Reading a minibinder interface on pyridoxamine 5'-phosphate oxidase

A tryptophan on a loop is the most distinctive residue of this site on pyridoxamine 5'-phosphate oxidase from Nitrososphaerota. The site also takes in stretches of strand and a helix bearing methionine, histidine and isoleucine. The binder is a helical miniprotein of 84 residues. Nothing here is measured: every structure and outcome is a computed prediction.

Target sequence: MKILDASEPEFGGPMTEEEVRDFLINSNKNIHISTLDEKGEPNIHPTWYYFDDRNEKIYIESGRESRKTQNLRRNNKIYFCIDDDRIPYKGVRGKGTVRISDDVDYNLPTIEKIVVKYLGSVEHPMSHTIISKIRGGDAILLEITPKFYATWDHSKVKR

Starting binder: MSPRAREQIRLLRELLQYVLEQPAPPVEDEDAVDQITAFYGITREFYEEARRELIAANGISEEQFDQVAARAGEIAAEFARFYQ

Backbone model:
Amino acid sequence: MKILDASEPEFGGPMTEEEVRDFLINSNKNIHISTLDEKGEPNIHPTWYYFDDRNEKIYIESGRESRKTQNLRRNNKIYFCIDDDRIPYKGVRGKGTVRISDDVDYNLPTIEKIVVKYLGSVEHPMSHTIISKIRGGDAILLEITPKFYATWDHSKVKR
Amino acid sequence: MSPRAREQIRLLRELLQYVLEQPAPPVEDEDAVDQITAFYGITREFYEEARRELIAANGISEEQFDQVAARAGEIAAEFARFYQ
């Protein structure tokens, strides 16, 4: 994991690798992802994510024919931001590349982790709906391989 | 009815039942039918079938259903952004 300092010059500091892992695993915040359209113009989508600590990849559900999926088929470069907007502010931003997976058996365990994380259970009615979109082929999984994390944590004291 | 449509109607009935069983504040009026039918990819006729079944199964009024549907439509609209 490559970690950069995105804190203010006079305030806060970067996260350690352990702090980044903890934030990615335990944060129930949205991920904001940016993709490029066919004109090279940015698009941005807030959505849900799962960070797999074993392979260090970030996973997002997406509609098979969504704008963000079509953009990523054309150009697999992605930028992302996950932040806590309560004071003291903290978060991560970074870039990476995306692999698109439509393999239902590969995707289902990760989709289940996403719905448990944000909805609390695979038995929630919207969990059933989200899982059904994967089973039926209307949704796919975006697998982000991050290149770096630029981090900030305003709870830290500058020396 | 196609197997796909039957599954989407089943999923809609689950959401409507879940919303009915939740404590809920009043919901502003909106066109819930358009939100729901677009999200589940079903016809208005299939939506009305689900409406009649929920009303009959729970013994609720049409006005109570309209509030349930309005909230379900808001939920569907919220989740639709994942697929756009």

At the start, binder helix 1 lays L11, E14, L15 and Y18 along the target stretch from H124 to T129, and F39 joins them from helix 2. Binder helix 4 sets I75 and F79 against target M126, F79 and F82 against target W48, and Y83 beside target E61. All mutations are in the binder, and each mutant is built from and compared with the running best, initially the starting design.

Quick check on Y18R with F39Y: gain, loss or wash? A large predicted loss. Beforehand, Y18 rests on target H124 and P125 and hydrogen-bonds to the histidine, while F39 lies against target M126, T129 and K133. The mutant cannot be placed reliably on the target. Trading a ring for a flexible charge may cost packing, and an added hydroxyl may crowd position 39, but the two effects cannot be separated.

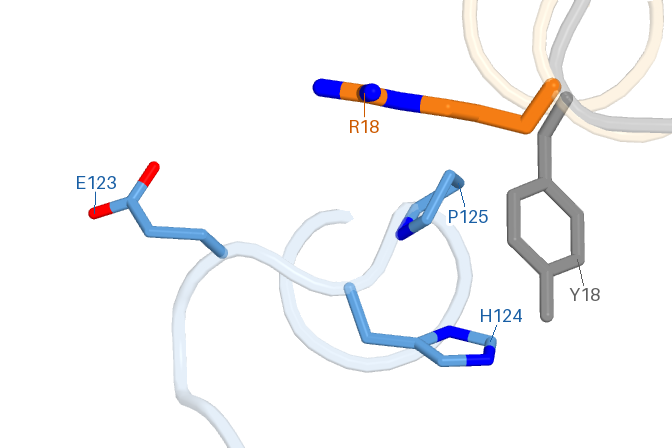
Y18R laid onto the earlier pose near target E123, H124 and P125, with the old side chain gray, the new one orange and target residues blue. Here and below, any dashes link polar atoms that lie close in one sampled model; only those that persist from model to model count as bonds in the text.

How does I9V change affinity for the target? It is predicted to raise it greatly, and the mutant becomes the running best. Neither isoleucine nor valine at this helix 1 position keeps in touch with the target, but binder Y40 now packs against target T129 and hydrogen-bonds to it. A smaller side chain may let the binder's helices settle differently, though that is only an inference.

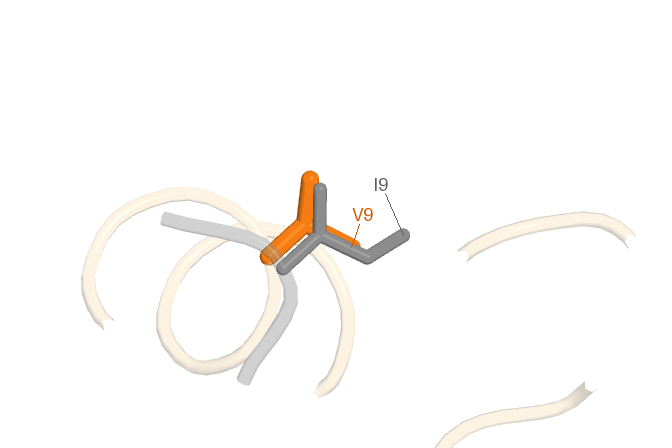
I9V, with no target residue near enough to draw.

Is the interaction likely to be reinforced by F79A with Q84M? No, it is predicted to be severely undermined. The F79 ring spans target W48, M126 and I130, and Q84, at the binder's tail, makes a backbone-to-backbone hydrogen bond with target R67. No dependable bound arrangement emerges for the mutant. Alanine would leave the ring's hydrophobic space mostly empty, a plausible cause, although the methionine may contribute.

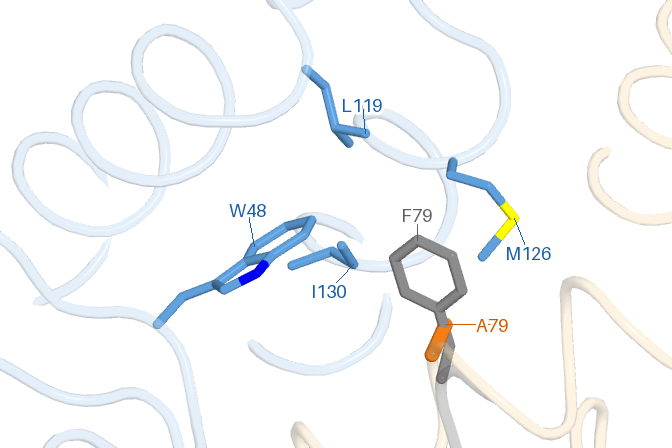
F79A overlaid on the earlier pose, among target W48, L119, M126 and I130.

May we ask whether F79R with F82I is good or bad news for binding? Very bad news, by the prediction. Two rings leave target W48 at once: F79, which also meets target M126 and I130, and F82, which also meets target T47. The modelled complex is too uncertain to show new contacts. Arginine would bring charge into a greasy patch, and isoleucine lacks a flat aromatic face, so either could be responsible.

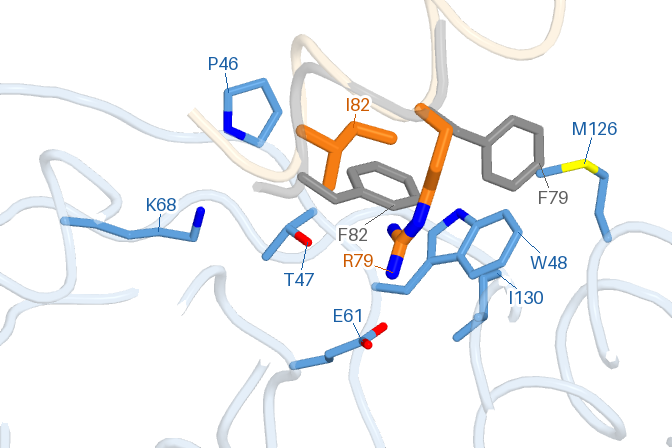
F79R and F82I on the earlier pose, with target T47, W48, K68, M126 and I130.

Would one anticipate the Y83W mutant to bind better or less well than the running best? Much weaker binding is predicted. Y83 hydrogen-bonds to target E61 and fits against target E61, G63, K133 and A139. Tryptophan keeps the bond and most of these neighbours, exchanging target A139 for I130. Elsewhere, binder F79 reaches target L119, but F39 stops packing against target K133 and Y40 lets go of target T129. The larger ring seems to fit only by disturbing the surrounding interface.

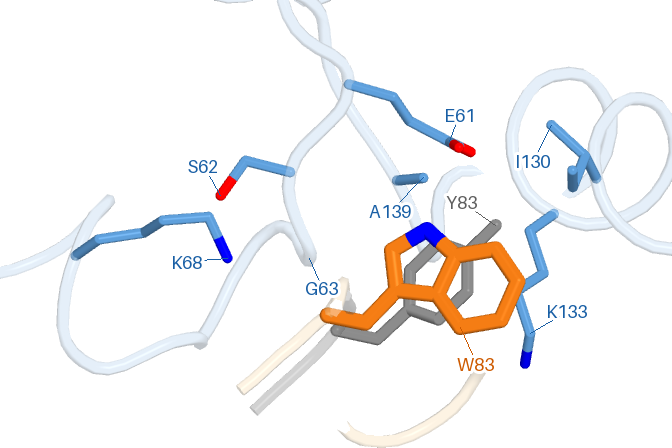
Y83W beside target E61, G63, I130, K133 and A139.

Does the mutant carrying L11V and Y18S hold on to the target more tightly? Seemingly not; its predicted grip loosens. V11 retains the leucine's contacts with target H128 and T129 and adds target S132. S18 still meets target P125 but gives up the tyrosine's packing and hydrogen bond with target H124. Binder E7 gains contact with target S132, and Q8 bonds to target K133. These additions apparently do not make up for shrinking two side chains.

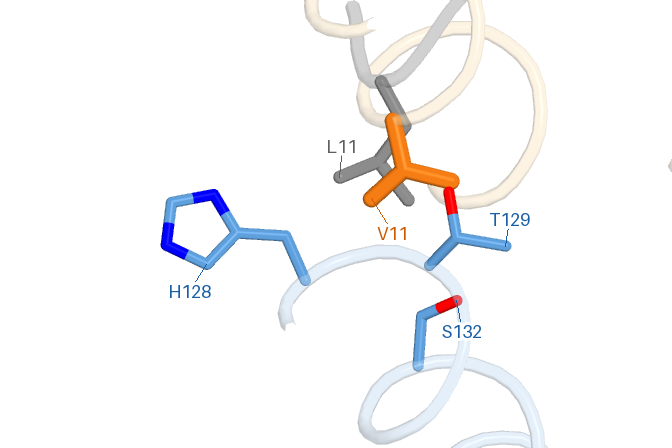
L11V with target H128, T129 and S132.

Gain, loss or wash for F39W with Y83N? The computed answer is a heavy loss. F39 ordinarily sits against target M126, T129 and K133, and Y83 reaches target E61. With both changed, the binder finds no convincing placement. Tryptophan may be too bulky against the target helix, and asparagine too short to stand in for tyrosine, but their shares are unknown.

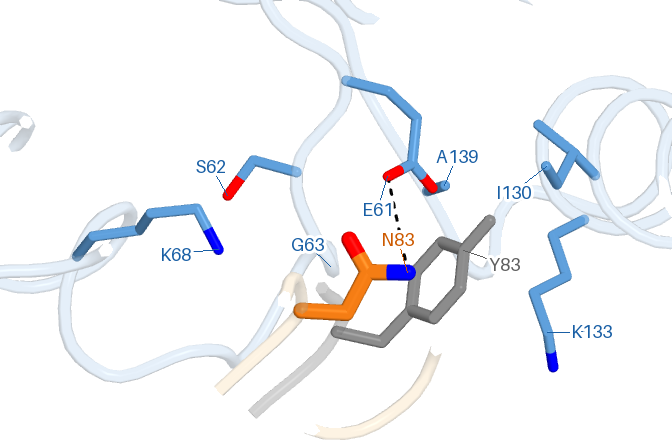
Y83N near target E61, G63, K133 and A139.

What do Q8Y and F79L together do to affinity? They are predicted to lower it sharply. In the running best, Q8 on helix 1 hydrogen-bonds to target S132, and F79 lies among target W48, M126 and I130. The mutant's position is unresolved. Leucine is hydrophobic but may not span the patch as a ring does, and a bulky tyrosine at position 8 could also interfere.

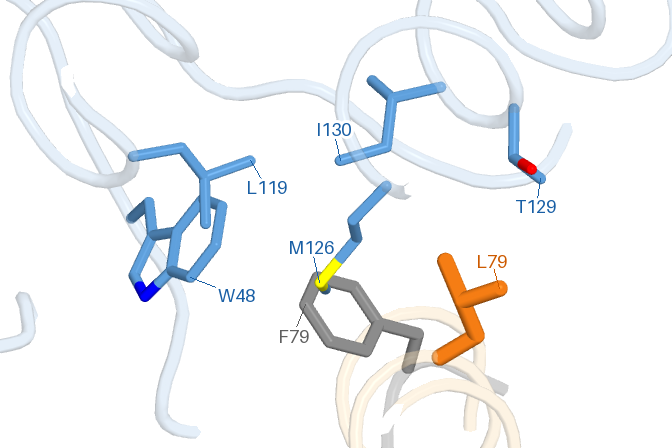
F79L among target W48, L119, M126 and I130.

Is L15A likely to strengthen the interaction? No, the prediction is a much weaker one. L15 on helix 1 presses against target M126, whereas alanine only grazes target P125 and M126. Binder Y40 also loses its hydrogen bond to target T129. Because this mutation comes alone, it points directly at position 15, which probably needs leucine's reach to cover the methionine.

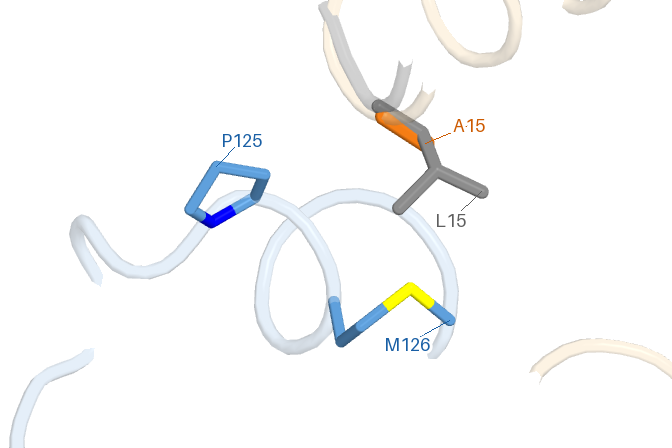
L15A facing target P125 and M126.

Are V19L and A56E good or bad news for the binder? Good news: predicted binding improves, and both join I9V in the running best. Position 19 on helix 1 and position 56 on helix 3 make no lasting target contact before or after. Binder L15 gains contact with target P125, while Y40 loses its hydrogen bond to target T129, so that bond looks dispensable. The contacts do not show which mutation helps, or why.

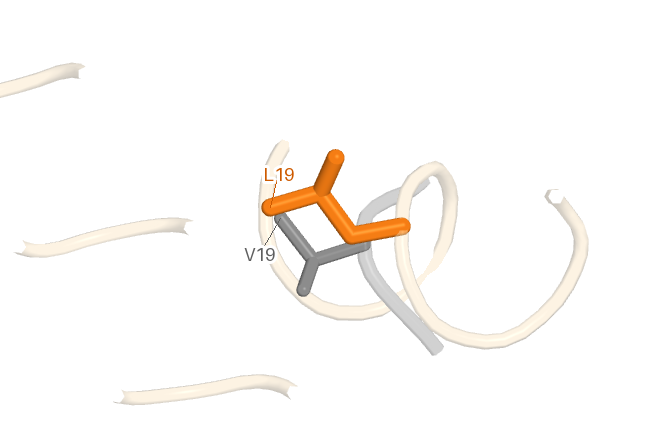
V19L, with no target residue within drawing range.

Should one anticipate tighter or weaker binding from A5I with E78F? Far weaker binding is expected. Position 5 on helix 1 has no steady target contact in either form. On helix 4, E78 has none either, while F78 settles against target W48. That added contact does not explain the result. Two new hydrophobic side chains and a lost charge might unsettle the binder itself.

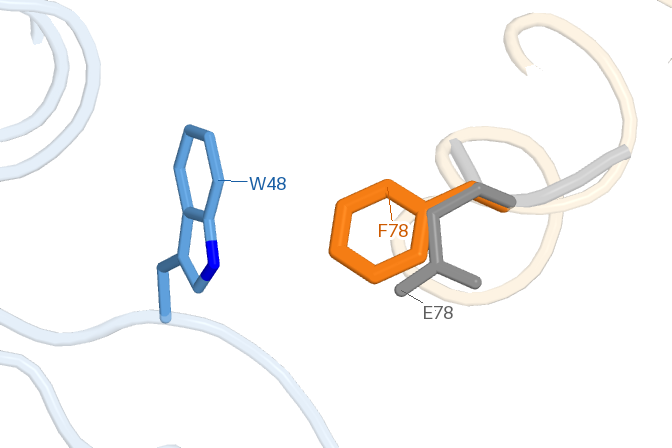
E78F next to target W48.

Does the binder hold on more tightly with L15V and F82K? Seemingly not; its modelled grip is far looser. V15 still touches target P125 and M126. K82 keeps contact with target W48 and the backbone hydrogen bond to target K68, but loses the phenylalanine's packing with target T47 and its backbone bond to target G63. Binder Y40 regains its bond to target T129. Lysine may seat helix 4 less well, though valine could also pack less fully than leucine.

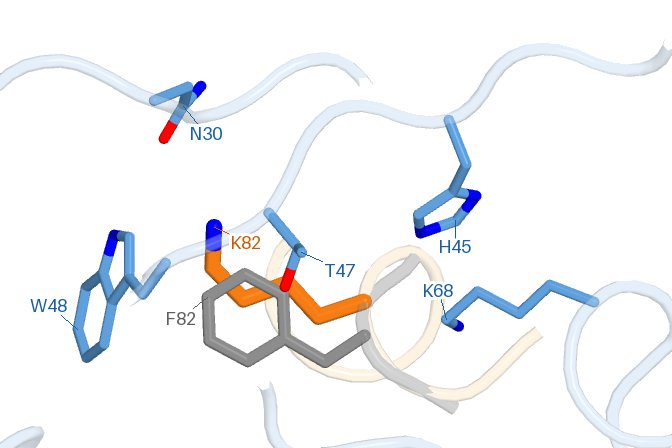
F82K with target N30, H45, T47, W48 and K68.

A quick check on R81Q: gain, loss or wash? A predicted wash, so the running best keeps its arginine. R81 on helix 4 hydrogen-bonds to the backbone of target P46 and, through its own backbone, to target K68. Glutamine merely brushes that lysine. These bonds appear to add little, perhaps because water can satisfy the same polar groups.

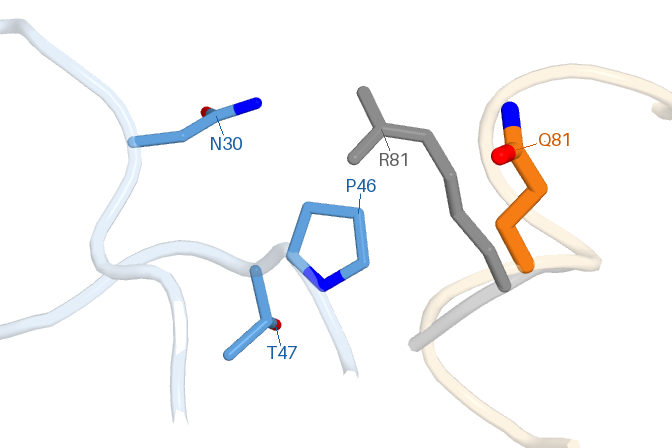
R81Q near target N30, P46 and T47.

How does affinity respond to L11S? It is computed to fall steeply. L11 packs against target H128 and T129, and serine replaces that packing with a hydrogen bond to the threonine. Binder Q8 gains a bond to target K133, while E14 loses contact with target P125. New hydrogen bonds seem a poor exchange for the nonpolar surface that leucine buries.

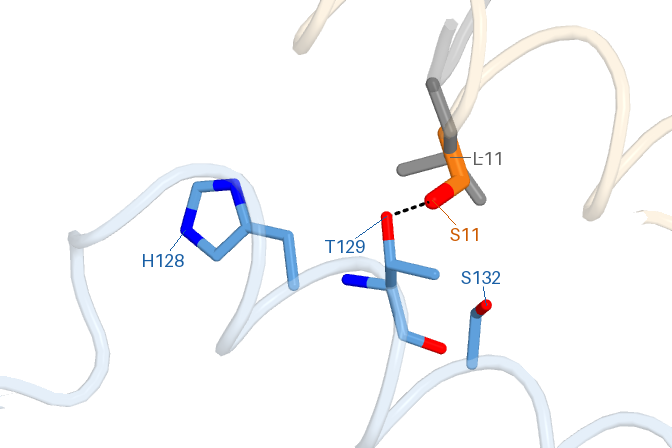
L11S beside target H128, T129 and S132.

Are D29N and Q84T likely to reinforce the interaction? Yes, it is predicted to strengthen, and both enter the running best. Loop position 29 makes no steady target contact in either form. At the tail, a backbone hydrogen bond to target K68 gives way to one with the backbone of target R67, and binder L15 slips off target P125. Glutamine makes that same tail bond in an earlier running best, so the contacts offer no clear explanation, and neither mutation can take sole credit.

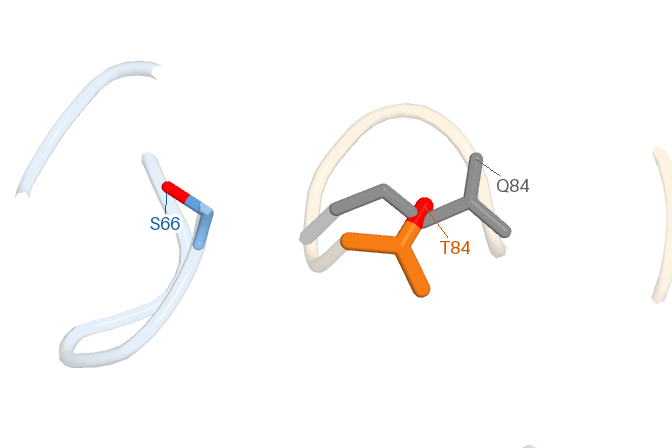
Q84T alongside target S66.

What sort of news is L15K with Y18F for binding? Very bad news, according to the prediction. In the running best, L15 covers target M126 and Y18 leans on target P125. The mutant yields no trustworthy complex. Phenylalanine preserves the ring, so a charged lysine facing methionine is the likelier problem, in keeping with L15A, although this pair does not isolate it.

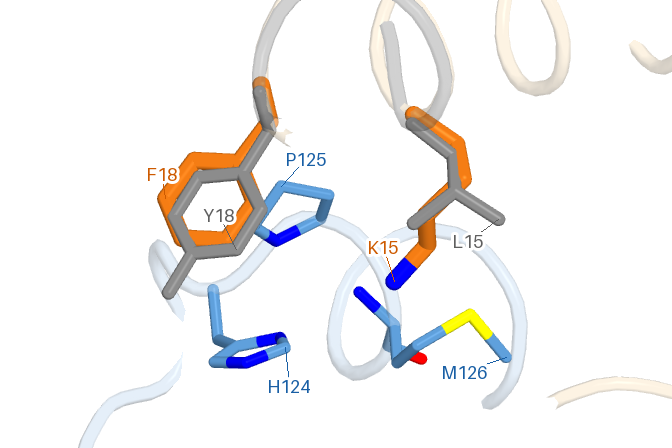
L15K and Y18F placed on the earlier pose, with target H124, P125 and M126.

Would one anticipate F79H to bind more or less well than the running best? Weaker binding is predicted. Histidine keeps the phenylalanine's contacts with target W48 and M126 but misses target I130. Meanwhile binder L15 picks up target P125, and Y18 picks up target H124. A smaller, more polar ring seems to do only part of the job in this hydrophobic patch.

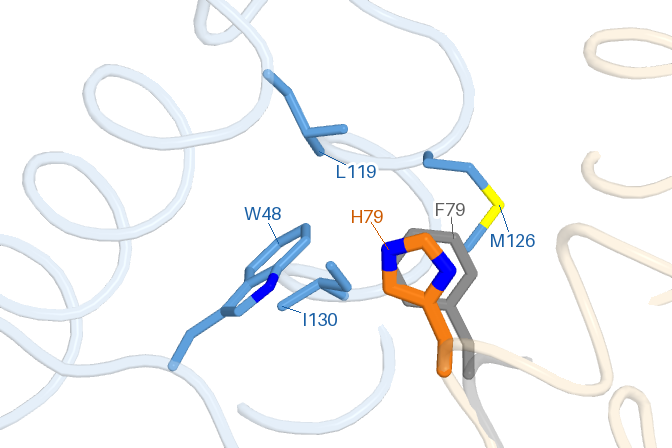
F79H among target W48, L119, M126 and I130.

Does the mutant with Y83S and T84D grip the target more tightly? Seemingly not; the computed hold loosens greatly. Serine loses the tyrosine's packing and its hydrogen bond to target E61, and only skims target G63, S66 and K68. The backbone at position 84 bonds to target H45 instead of R67. Binder F82 gains contact with target P46 but loses its backbone bond to target G63, and R81 loses its bond to target P46. The end of helix 4 appears to shift, whether from the missing ring, the new charge or both.

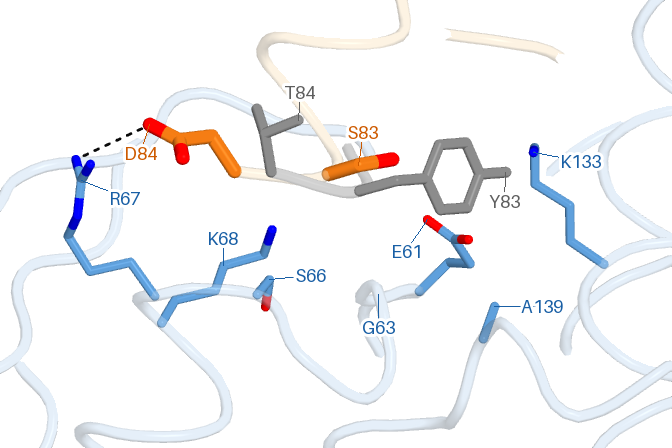
Y83S and T84D with target E61, G63, S66, R67 and K68.

The best design overall carries I9V, V19L, D29N, A56E and Q84T. It is predicted to bind far better than the start, and its interface is modelled with confidence.

Final binder: MSPRAREQVRLLRELLQYLLEQPAPPVENEDAVDQITAFYGITREFYEEARRELIEANGISEEQFDQVAARAGEIAAEFARFYT

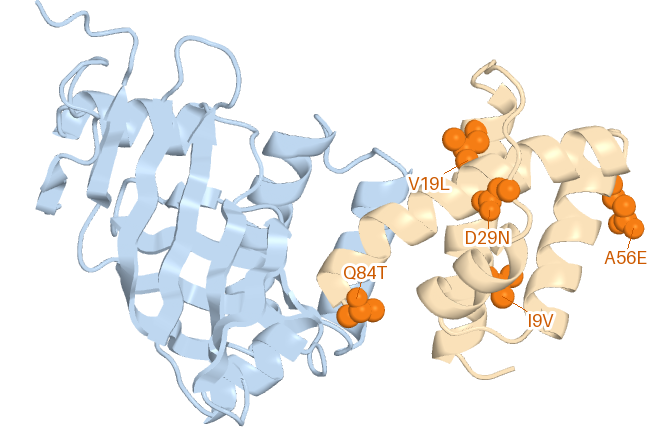
The whole final complex, with the target pale blue, the binder pale orange and side chains that differ from the start shown as orange spheres.

For this target, the predictions favor a binder that covers both the helix around target M126 and the surface around target W48 and E61. Along the helix, they favor leucine at binder positions 11 and 15, against target H128, T129 and M126. F39, Y40 and I75 extend that packing, and Y18 rests on target P125, though the case for Y18 and F39 comes only from paired mutations. Polar binder residues line the edge: R4, E7 and Q8 bond to target S132, R4 pairs with target D138, and E14 bonds to target H128.

On binder helix 4, the predictions favor aromatic rings of a particular size: phenylalanine at 79 to span target W48, M126 and I130, and tyrosine at 83 to fit beside target G63 and A139 while bonding to target E61. Phenylalanine at 82, against target T47 and W48, also looks preferred, on paired evidence. Position 81 tolerates glutamine.

The predictions disfavor shrinking the packing residues, making them polar or charged, or enlarging Y83 to tryptophan, and an extra contact is no guarantee of improvement. The favored designs leave the leucines and rings of the interface intact and vary at the tail or at positions with no steady target contact.